# Side-chain swaps in an antibody Fv against flagellar protein FlbD

Target, flagellar protein FlbD: MIKLTRFNGSVFYLNATHIETVEATPDTVITLFNDRKYIVKDSAESVANRVQAFYQNVHPATGIPRIPDDANE

Starting Fv, with heavy (H:) and light (L:) chains each numbered sequentially: VH: QVQLVQSGAEVKKPGASVKVSCKASGYNFLLSFIHWVRQAPGQGLEWMGYILPEVGYTNYHQNFKDRVTMTRDTSISTAYMELSRLRSDDTAVYYCARERPPRRPYRILLPWGQGTTVTVSS VL: DIVMSQSPSSLSASVGDRVTITCKSSQSVLVSLYGNNLLAWYQQKPGKSPKLLIYWASTRASGVPDRFSGSGSGTDFTLTISSLQPEDFATYYCQQSVDYWTFGQGTKLEIK

Predicted structure:
């Protein structure tokens, strides 16, 4: 779980394994594998660092998950 | 088939407001940003802002933020853009466009609505 | 805003010609978190909405002919049409999506 703050200020905890992308638009937009989006006050870099830290604590040999570049797969 | 169908052309006087609708079909309306882009006659494309329909979150380009309101009605999968205090230089074609949803973070606009011509004249 | 500058503003060409349009951004559009350039190319014909051609600087959208290709990275990008067809006479726009959305001023491609 990683701690995040929604755009309206409410705090929530999100399972890092569900995150497909983190984007700065410059709004920080988290997109889950089920296409649902969260708009958060946390910076995209901060979210990415927390995801990395989560995976290092669970699977020290793995980094932050990345989406393959091929859009047609 | 993913489609965005916009409301018809409008003729307005300076000082009035216009509200353009954009009805979505063929995808889950809640899960993609809807963007609004305008194009004045003979000019290029100008991004106005976006809305995330699920929660109604909006972000507007600073040139429009004091005059534009973007809303939606999720029950009919329809987004709206309202521009107030119209001026003659607001004469343009107004487009809605979907930010293409996941599995890839493309951050591209596909599809576009057909456009709504708004003419502001005395 | 990231300013997108296209060159040329217009050009005339004949069917079969090879055409190159350039786009320069005021800031890098390469997003290290994604590893991609968030740069798209659109085609627009009079009275029609824009049509997506290229995304991520070089990936063709579905149904776009292979005579259209994109290249470049960071701040300098190119759209190339290798052999012009009659249906390719249109206005072309580049667009960044790193810091909101900004479009280039357009390049009008006319028949000679």
């Amino acid at each position: 779980m990683i701690k995040l703050t929604r755009f309206n200020g409410s705090v929530f905890y999100l399972n890092a394994t569900h995150i497909e992308t983190v984007e700065a638009t410059p709004d920080t937009v988290i997109t889950l594998f089920n296409d649902r989006k969260y708009i958060v006050k946390d910076s995209a870099e901060s979210v990415a660092n927390r995801v990395q830290a989560f995976y290092q604590n669970v699977h020290p040999a793995t980094g932050i998950p990345r989406i393959p570049d091929d859009a047609n797969e | 088939q993913v489609q965005l169908v916009q409301s018809g052309a409008e003729v307005k006087k300076p000082g009035a407001s216009v509200k353009v609708s954009c009805k979505a079909s063929g995808y889950n309306f809640l899960l993609s940003f809807i963007h609004w882009v305008r194009q004045a006659p003979g000019q290029g494309l100008e991004w106005m802002g976006y809305i995330l329909p699920e929660v109604g979150y909006t972000n507007y380009h600073q040139n429009f933020k004091d005059r534009v309101t973007m809303t939606r009605d999720t029950s009919i999968s329809t987004a709206y853009m309202e521009l107030s205090r119209l001026r003659s230089d607001d004469t343009a074609v107004y487009y809605c466009a979907r930010e293409r949803p996941p599995r890839r973070p493309y951050r591209i606009l596909l599809p576009w609505g057909q456009g709504t011509t708004v003419t502001v004249s005395s | 805003d990231i300013v997108m500058s296209q060159s040329p503003s217009s050009l005339s060409a004949s069917v079969g010609d090879r055409v190159t349009i350039t786009c320069k951004s005021s800031q890098s559009v390469l997003v290290s978190l994604y590893g991609n350039n968030l740069l798209a190319w659109y085609q627009q014909k009079p009275g029609k909405s824009p049509k997506l051609l290229i995304y991520w600087a070089s990936t063709r959208a579905s149904g776009v002919p292979d005579r259209f290709s994109g290249s470049g990275s960071g701040t300098d990008f190119t759209l190339t049409i290798s052999s012009l067809q009659p249906e390719d006479f249109a206005t072309y726009y580049c667009q960044q999506s790193v810091d909101y959305w900004t479009f280039g001023q357009g390049t009008k491609l006319e028949i000679k």

All structures and outcomes here are computed predictions, and none has been checked by experiment.

## CDR-H1 and CDR-L1 at target Asp35 and Glu23

Candidate 1, the H:p.Leu31Arg, H:p.Ser32His and L:p.Leu38Tyr variant, is predicted to gain affinity over the starting Fv. L:Leu38 has no lasting contact with the target, whereas L:Tyr38 lies against target Glu23 and hydrogen-bonds to it, a natural role for a hydroxyl beside a carboxylate. H:Arg31 keeps the leucine's contact with target Asp35 and its backbone hydrogen bond to target Lys37. It also reaches target Arg36, which brings like charges together. H:His32 grazes target Asp35 and Lys37, where the serine makes no steady contact.

Nearby, H:Arg107 replaces H:Tyr50 as a hydrogen-bond partner of target Thr25 and releases the backbone of target Ala24. The new tyrosine is a plausible source of the gain, but no swap is isolated. All three carry forward into the template, the best design so far.

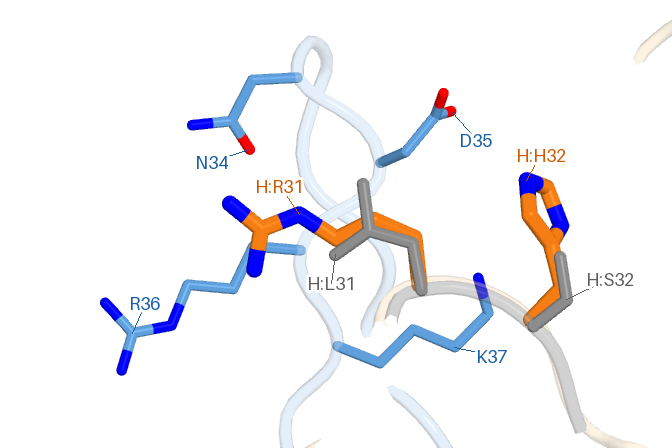
H:p.Leu31Arg and H:p.Ser32His beside target Asp35, Arg36 and Lys37, with old side chains gray, new ones orange and target residues blue. In every panel, a dashed line is a polar contact in that particular model; some don't hold up in repeat predictions, and the text doesn't count them.

## CDR-L3 at target Pro26, with neighboring loops

In candidate 2, H:p.Leu52Val with L:p.Tyr100Lys is likely a large setback for predicted binding. In the template, H:Leu52 of CDR-H2 rests against target Lys37 and Ile39, and L:Tyr100 covers target Pro26. The variant cannot be placed on the target with confidence, so its contacts are unknown. Valine may be too short to fill the leucine's space, and lysine lacks the flat ring that suits a proline. The template stays.

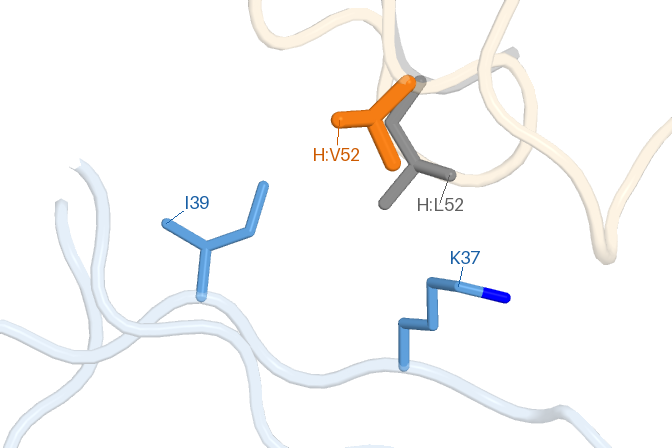
H:p.Leu52Val near target Lys37 and Ile39, with the variant laid onto the template's pose.

Candidate 3, the binder with H:p.Glu99Ala, L:p.Asn36Lys and L:p.Tyr100Gly, is predicted to underperform the template by a wide margin. No reliable complex emerges. Neither H:Glu99 nor L:Asn36 steadily touches the target in the template, so the only direct contact at stake is that of L:Tyr100 with target Pro26. Glycine removes the ring and may loosen CDR-L3, though the other swaps could disturb loop shape indirectly. None is kept.

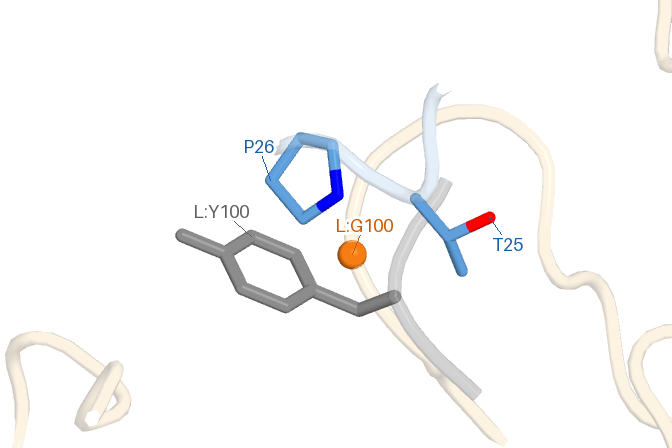
L:p.Tyr100Gly beside target Thr25 and Pro26.

## CDR-H3 and CDR-L1 at target Glu23 and Ala48

If H:p.Arg107Ala and L:p.Leu33His are engineered into the template, as in candidate 4, the target is expected to find it a looser partner. H:Arg107 lies along target Glu23, forms a salt bridge with it and hydrogen-bonds to target Thr25. Alanine does none of this. L:Leu33 sits against target Ala48, a small nonpolar residue in a helix, which the more polar histidine only brushes. The binder also shifts on the target. Either loss could account for the result, and both swaps are dropped.

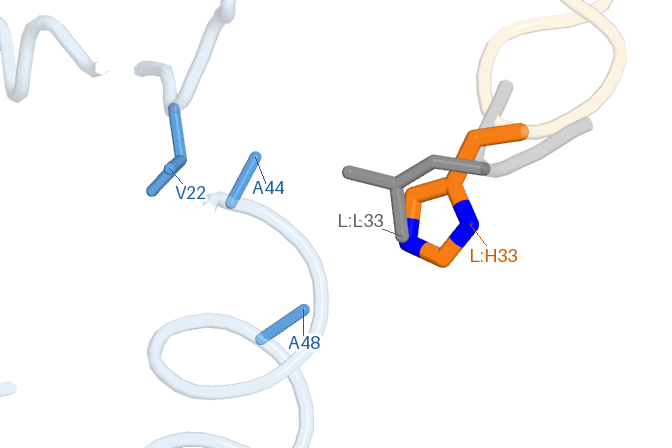
L:p.Leu33His among target Val22, Ala44 and Ala48.

## The target's strands and the Thr25 to Asp27 loop

Applied together in candidate 5, H:p.Arg31Tyr, H:p.Leu52Phe and H:p.Arg104Ser are predicted to be detrimental to binding. The pose moves, and H:Tyr31 only skims target Asp35, Arg36 and Lys37, without the arginine's packing or backbone hydrogen bond. H:Phe52 still meets target Lys37 and Ile39, but H:Phe33 loses its contact with that lysine. Heavy position 104 trades a faint touch on target Thr21 for one on Glu23. The larger ring at 52 may nudge the binder aside, although this candidate cannot separate the causes. The template is unchanged.

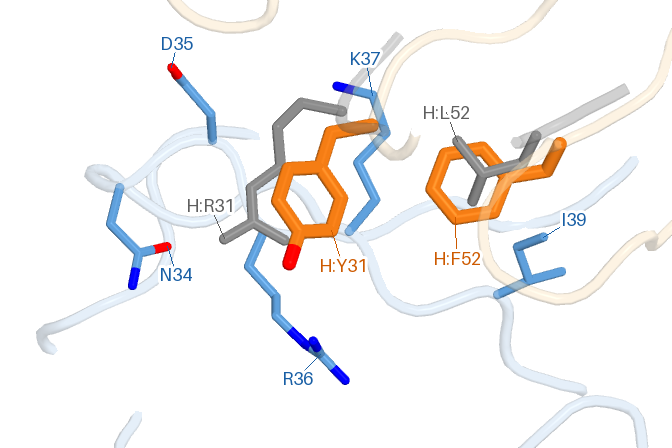
H:p.Arg31Tyr and H:p.Leu52Phe along target Asp35, Arg36, Lys37 and Ile39.

Candidate 6, the H:p.Tyr50Trp, L:p.Tyr34Thr and L:p.Tyr100Thr variant, is predicted to lose a great deal of affinity. In the template, H:Tyr50 hydrogen-bonds to target Asp27, L:Tyr34 leans on target Val22 and bonds to its backbone, and L:Tyr100 covers target Pro26. The variant's placement is too uncertain to read. Threonine probably cannot span a tyrosine's reach, and tryptophan puts its hydrogen-bond donor in a different spot. The set is discarded.

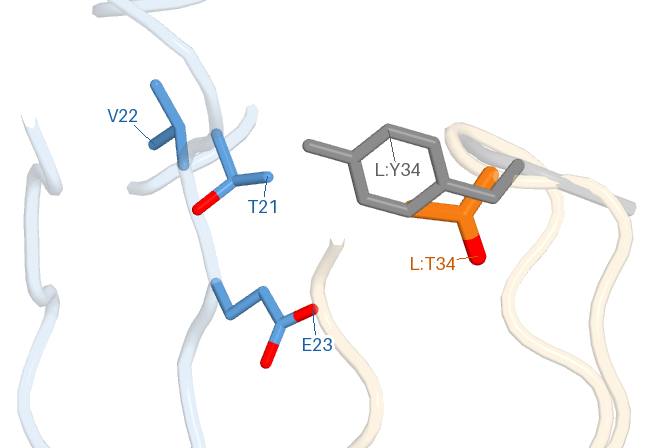
L:p.Tyr34Thr near target Thr21, Val22 and Glu23, with the variant superimposed on the template's pose.

In candidate 7, the combination of H:p.Phe33Trp, L:p.Val98Lys and L:p.Trp101Thr is likely a setback for modelled binding. H:Phe33 nestles against target Val29, Lys37 and Ile39, while tryptophan merely grazes Val29, which suggests that the bigger ring fits poorly. L:Lys98 brushes target Pro26 instead of Ala24 and Thr25, and L:Thr101 gives up the tryptophan's light touch on target Thr25.

Elsewhere, H:Tyr50 regains its hydrogen bond to target Thr25, and L:Tyr100 packs against and bonds to target Asp27, but L:Tyr38 stops packing against target Glu23. The added bonds apparently do not repay the lost packing, and the template stays.

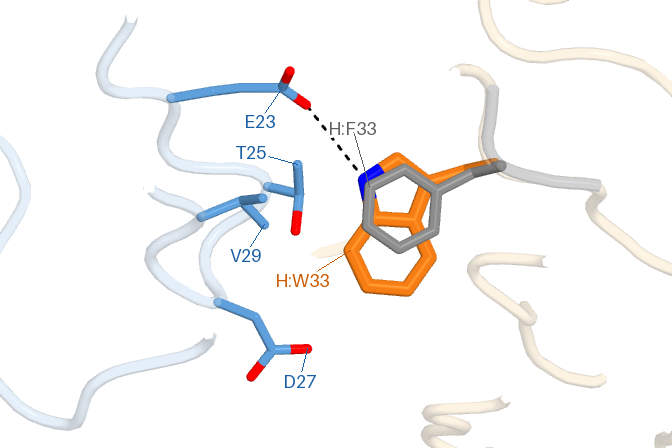
H:p.Phe33Trp near target Thr25, Asp27 and Val29, with the template laid onto the new pose.

Candidate 8, the binder with H:p.Tyr57Val alone, is predicted to fall far short of the template. H:Tyr57 in CDR-H2 lies against target Phe7, Asp27 and Ile39 and hydrogen-bonds to the aspartate. With valine, no dependable pose is found. This single swap shows that the position matters to the prediction, probably because tyrosine offers both a ring for the hydrophobic residues and a hydroxyl for the acid. The tyrosine is retained.

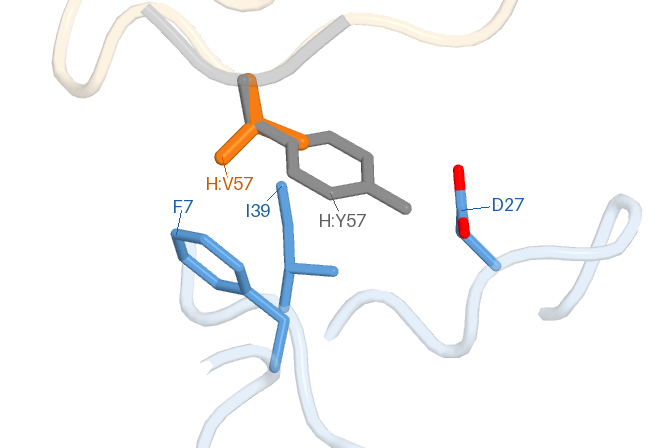
H:p.Tyr57Val among target Phe7, Asp27 and Ile39, with the variant laid onto the template's pose.

If H:p.Tyr50Trp, H:p.Arg104Gly and L:p.Tyr100Asp are built in, giving candidate 9, the target is expected to find the binder a much looser partner. The original residues supply a hydrogen bond to target Asp27, a glancing contact with Thr21 and packing against Pro26, respectively. What replaces these is unknown, because the complex is not modelled with confidence. An aspartate may be unwelcome near target Asp27, and glycine may make CDR-H3 floppier. H:Trp50 again appears alongside a change at L:Tyr100, so its own effect remains open. Nothing carries forward.

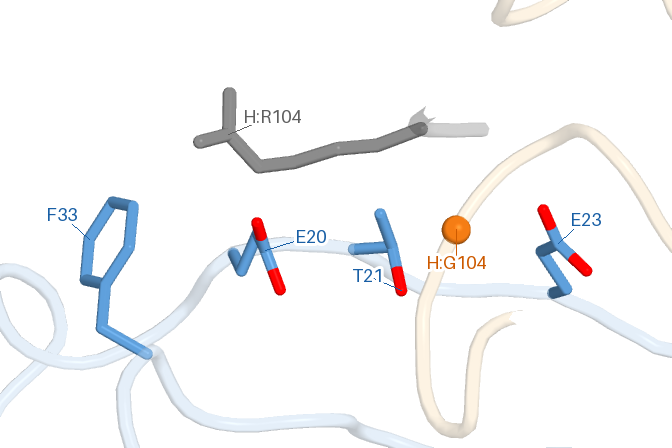
H:p.Arg104Gly near target Glu20, Thr21 and Glu23, with the variant overlaid on the template's pose.

## CDR-H3 along target Thr21 to Glu23

Applied to the template in candidate 10, H:p.Pro105Ala and H:p.Tyr106Ser are predicted to be beneficial for binding. H:Ala105 keeps the proline's packing against target Thr21 and extends it to Glu23. Heavy position 106 hydrogen-bonds to target Glu23 through its backbone, so serine preserves the tyrosine's bond. Removing a rigid proline and a bulky ring may let the loop settle against the strand, though neither swap is tested separately. Both join the template.

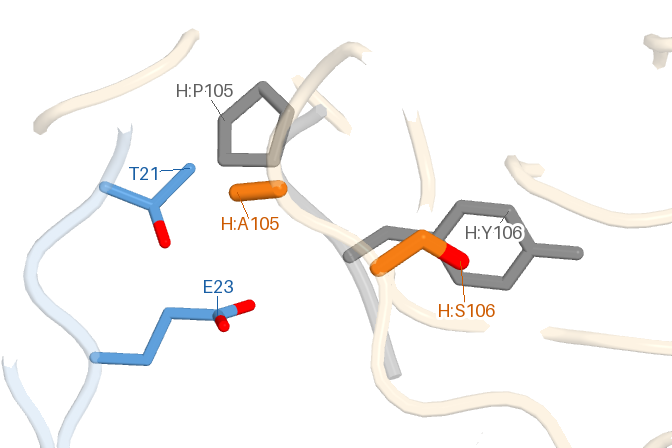
H:p.Pro105Ala and H:p.Tyr106Ser beside target Thr21 and Glu23.

## CDR-H2 and CDR-H1, from target Phe7 to Arg36

Candidate 11, the H:p.Tyr57Trp and L:p.Tyr100Arg variant, is predicted to lose much of the new template's affinity. H:Trp57 keeps the tyrosine's contacts with target Phe7, Asp27 and Ile39, including the hydrogen bond. L:Arg100 still meets target Pro26 but lacks the backbone-to-backbone hydrogen bond that L:Tyr100 makes with target Thr25 in this template. Target Glu23 also loses packing from L:Tyr38 and ends up near the like charge of H:Glu99. These changes only partly explain so large a drop, and neither swap is kept.

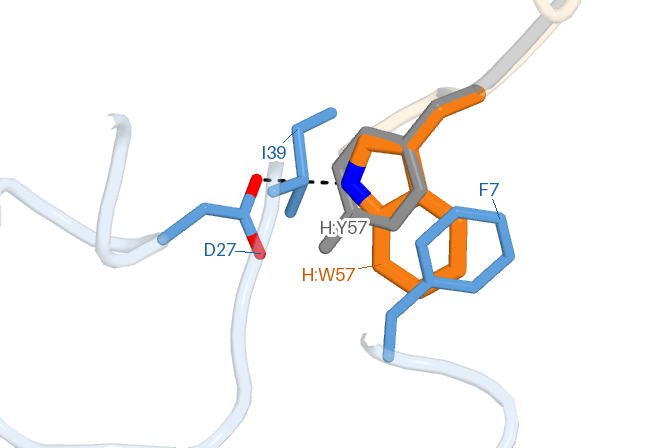
H:p.Tyr57Trp among target Phe7, Asp27 and Ile39, with the template laid onto the new pose.

In candidate 12, H:p.Arg31Tyr alone is likely an improvement in predicted binding. Like the arginine, H:Tyr31 rests on target Asp35 and Arg36 and makes the backbone hydrogen bond to Lys37. It no longer puts a positive charge beside target Arg36, and that relief is the probable benefit. The same swap occurs in candidate 5, so the loss there presumably reflects its companion swaps or the earlier template. H:Tyr31 carries forward.

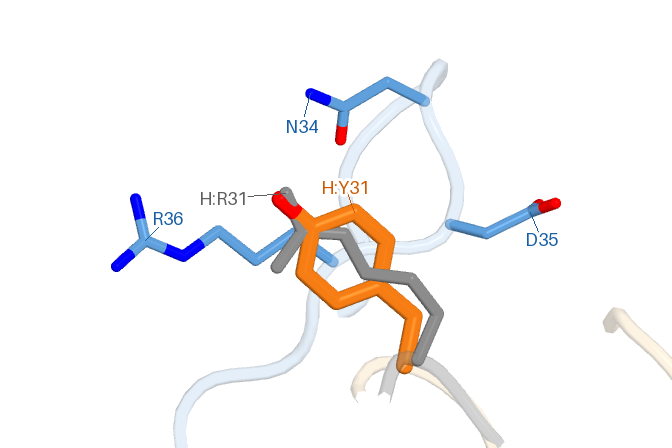
H:p.Arg31Tyr beside target Asn34, Asp35 and Arg36.

Candidate 13, the binder with H:p.His32Arg, H:p.Tyr50Ile and L:p.Asp99Gln, is computed to underperform the template. H:Arg32 keeps the histidine's packing against target Asp35 and adds a salt bridge, but it also approaches the positive target Lys37. H:Ile50 has no hydroxyl, and the bond to target Asp27 disappears. L:Gln99 skims target Thr25, where the aspartate skims Pro26 as well.

Although L:Trp101 now settles on target Thr25, L:Tyr100 loses its backbone bond there, H:Phe33 leaves target Ile39, and L:Tyr38 no longer packs against target Glu23. The salt bridge seems too little to offset these losses, so the template stands.

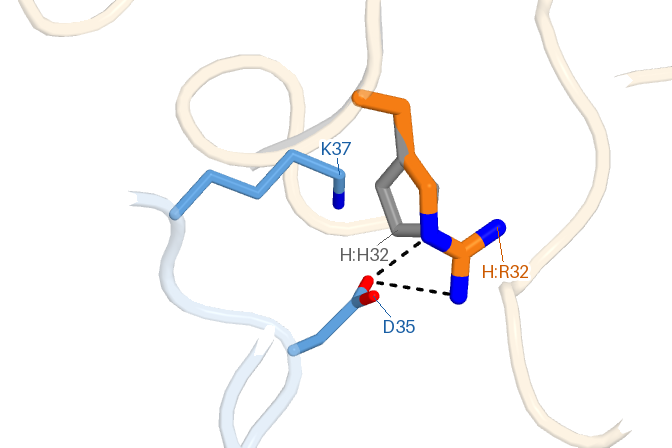
H:p.His32Arg near target Asp35 and Lys37, with the template superimposed on the new pose.

## Around target Glu23 and Thr25

If H:p.Arg107Tyr and L:p.Tyr38Ile are introduced, as in candidate 14, the target is predicted to find the binder a looser partner. H:Tyr107 lies against target Glu23 and Thr25, but lacks the arginine's charge and its hydrogen bond to Thr25. L:Ile38 loses the tyrosine's packing against both residues and its bond to Glu23. H:Arg104 picks up target Glu20, while the backbone bond between L:Tyr100 and target Thr25 breaks. This polar patch appears to need well-placed donors as well as bulk. Both swaps are set aside.

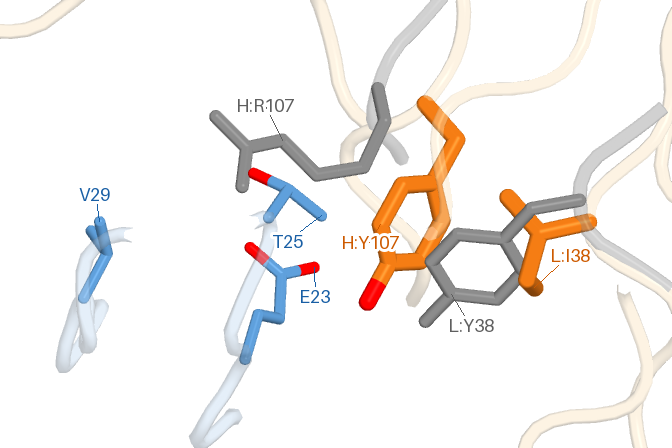
H:p.Arg107Tyr and L:p.Tyr38Ile around target Glu23, Thr25 and Val29.

Applied in candidate 15, L:p.Val98Thr is predicted to be neutral for binding. Valine and threonine are similar in shape, and at this CDR-L3 position each only brushes target Ala24 and Thr25. The added hydroxyl gains no hydrogen bond to the target, which fits the lack of change. The template keeps its valine.

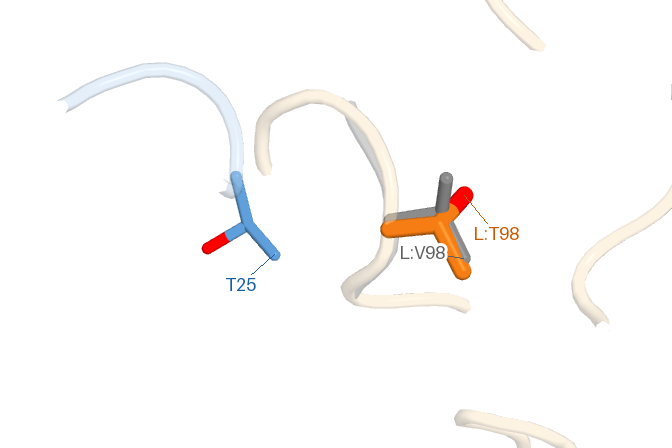
L:p.Val98Thr beside target Thr25.

## The whole interface

The best design overall is candidate 12: VH: QVQLVQSGAEVKKPGASVKVSCKASGYNFLYHFIHWVRQAPGQGLEWMGYILPEVGYTNYHQNFKDRVTMTRDTSISTAYMELSRLRSDDTAVYYCARERPPRRASRILLPWGQGTTVTVSS VL: DIVMSQSPSSLSASVGDRVTITCKSSQSVLVSLYGNNYLAWYQQKPGKSPKLLIYWASTRASGVPDRFSGSGSGTDFTLTISSLQPEDFATYYCQQSVDYWTFGQGTKLEIK

It differs from the start by H:p.Leu31Tyr, H:p.Ser32His, H:p.Pro105Ala, H:p.Tyr106Ser and L:p.Leu38Tyr. It is predicted to bind far better than the starting Fv, and its interface is modelled with moderate confidence.

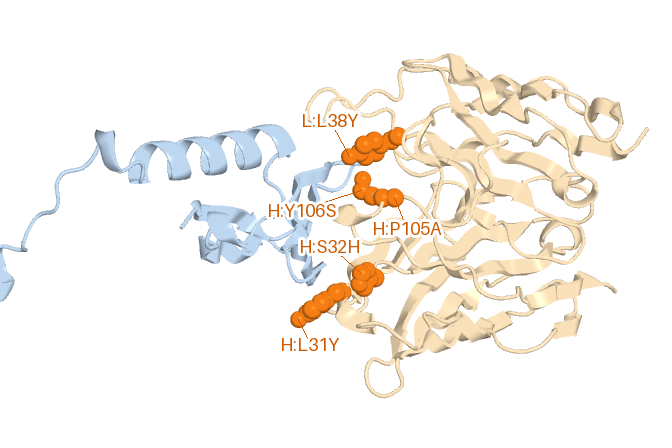
The final complex, with the target pale blue, the binder pale orange and side chains that differ from the start as orange spheres.

The predictions favor a binder that meets FlbD's mixed hydrophobic and acidic surface with tyrosines. The clearest case is H:Tyr57, across target Phe7, Asp27 and Ile39. Grouped swaps also support H:Tyr50 at target Asp27, L:Tyr38 at target Glu23, L:Tyr34 at target Val22 and L:Tyr100 at target Thr25 and Pro26. Every candidate that replaces L:Tyr100 fares far worse, although each carries other swaps too. Over target Lys37 and Ile39, the models prefer hydrophobic side chains the size of H:Phe33 and H:Leu52.

Positive charge is favored opposite acids, as with H:Arg107 at target Glu23. H:Arg103, never varied, also forms salt bridges with target Glu20 and Asp35. Beside target Arg36, which pairs with H:Glu54, neutral H:Tyr31 is preferred to arginine. Small residues are favored as a pair at heavy positions 105 and 106, and light position 98 accepts valine or threonine. The predictions argue against shortening the contact tyrosines, enlarging fitted rings to tryptophan, placing like charges together, or adding a polar contact at the cost of existing packing and backbone hydrogen bonds.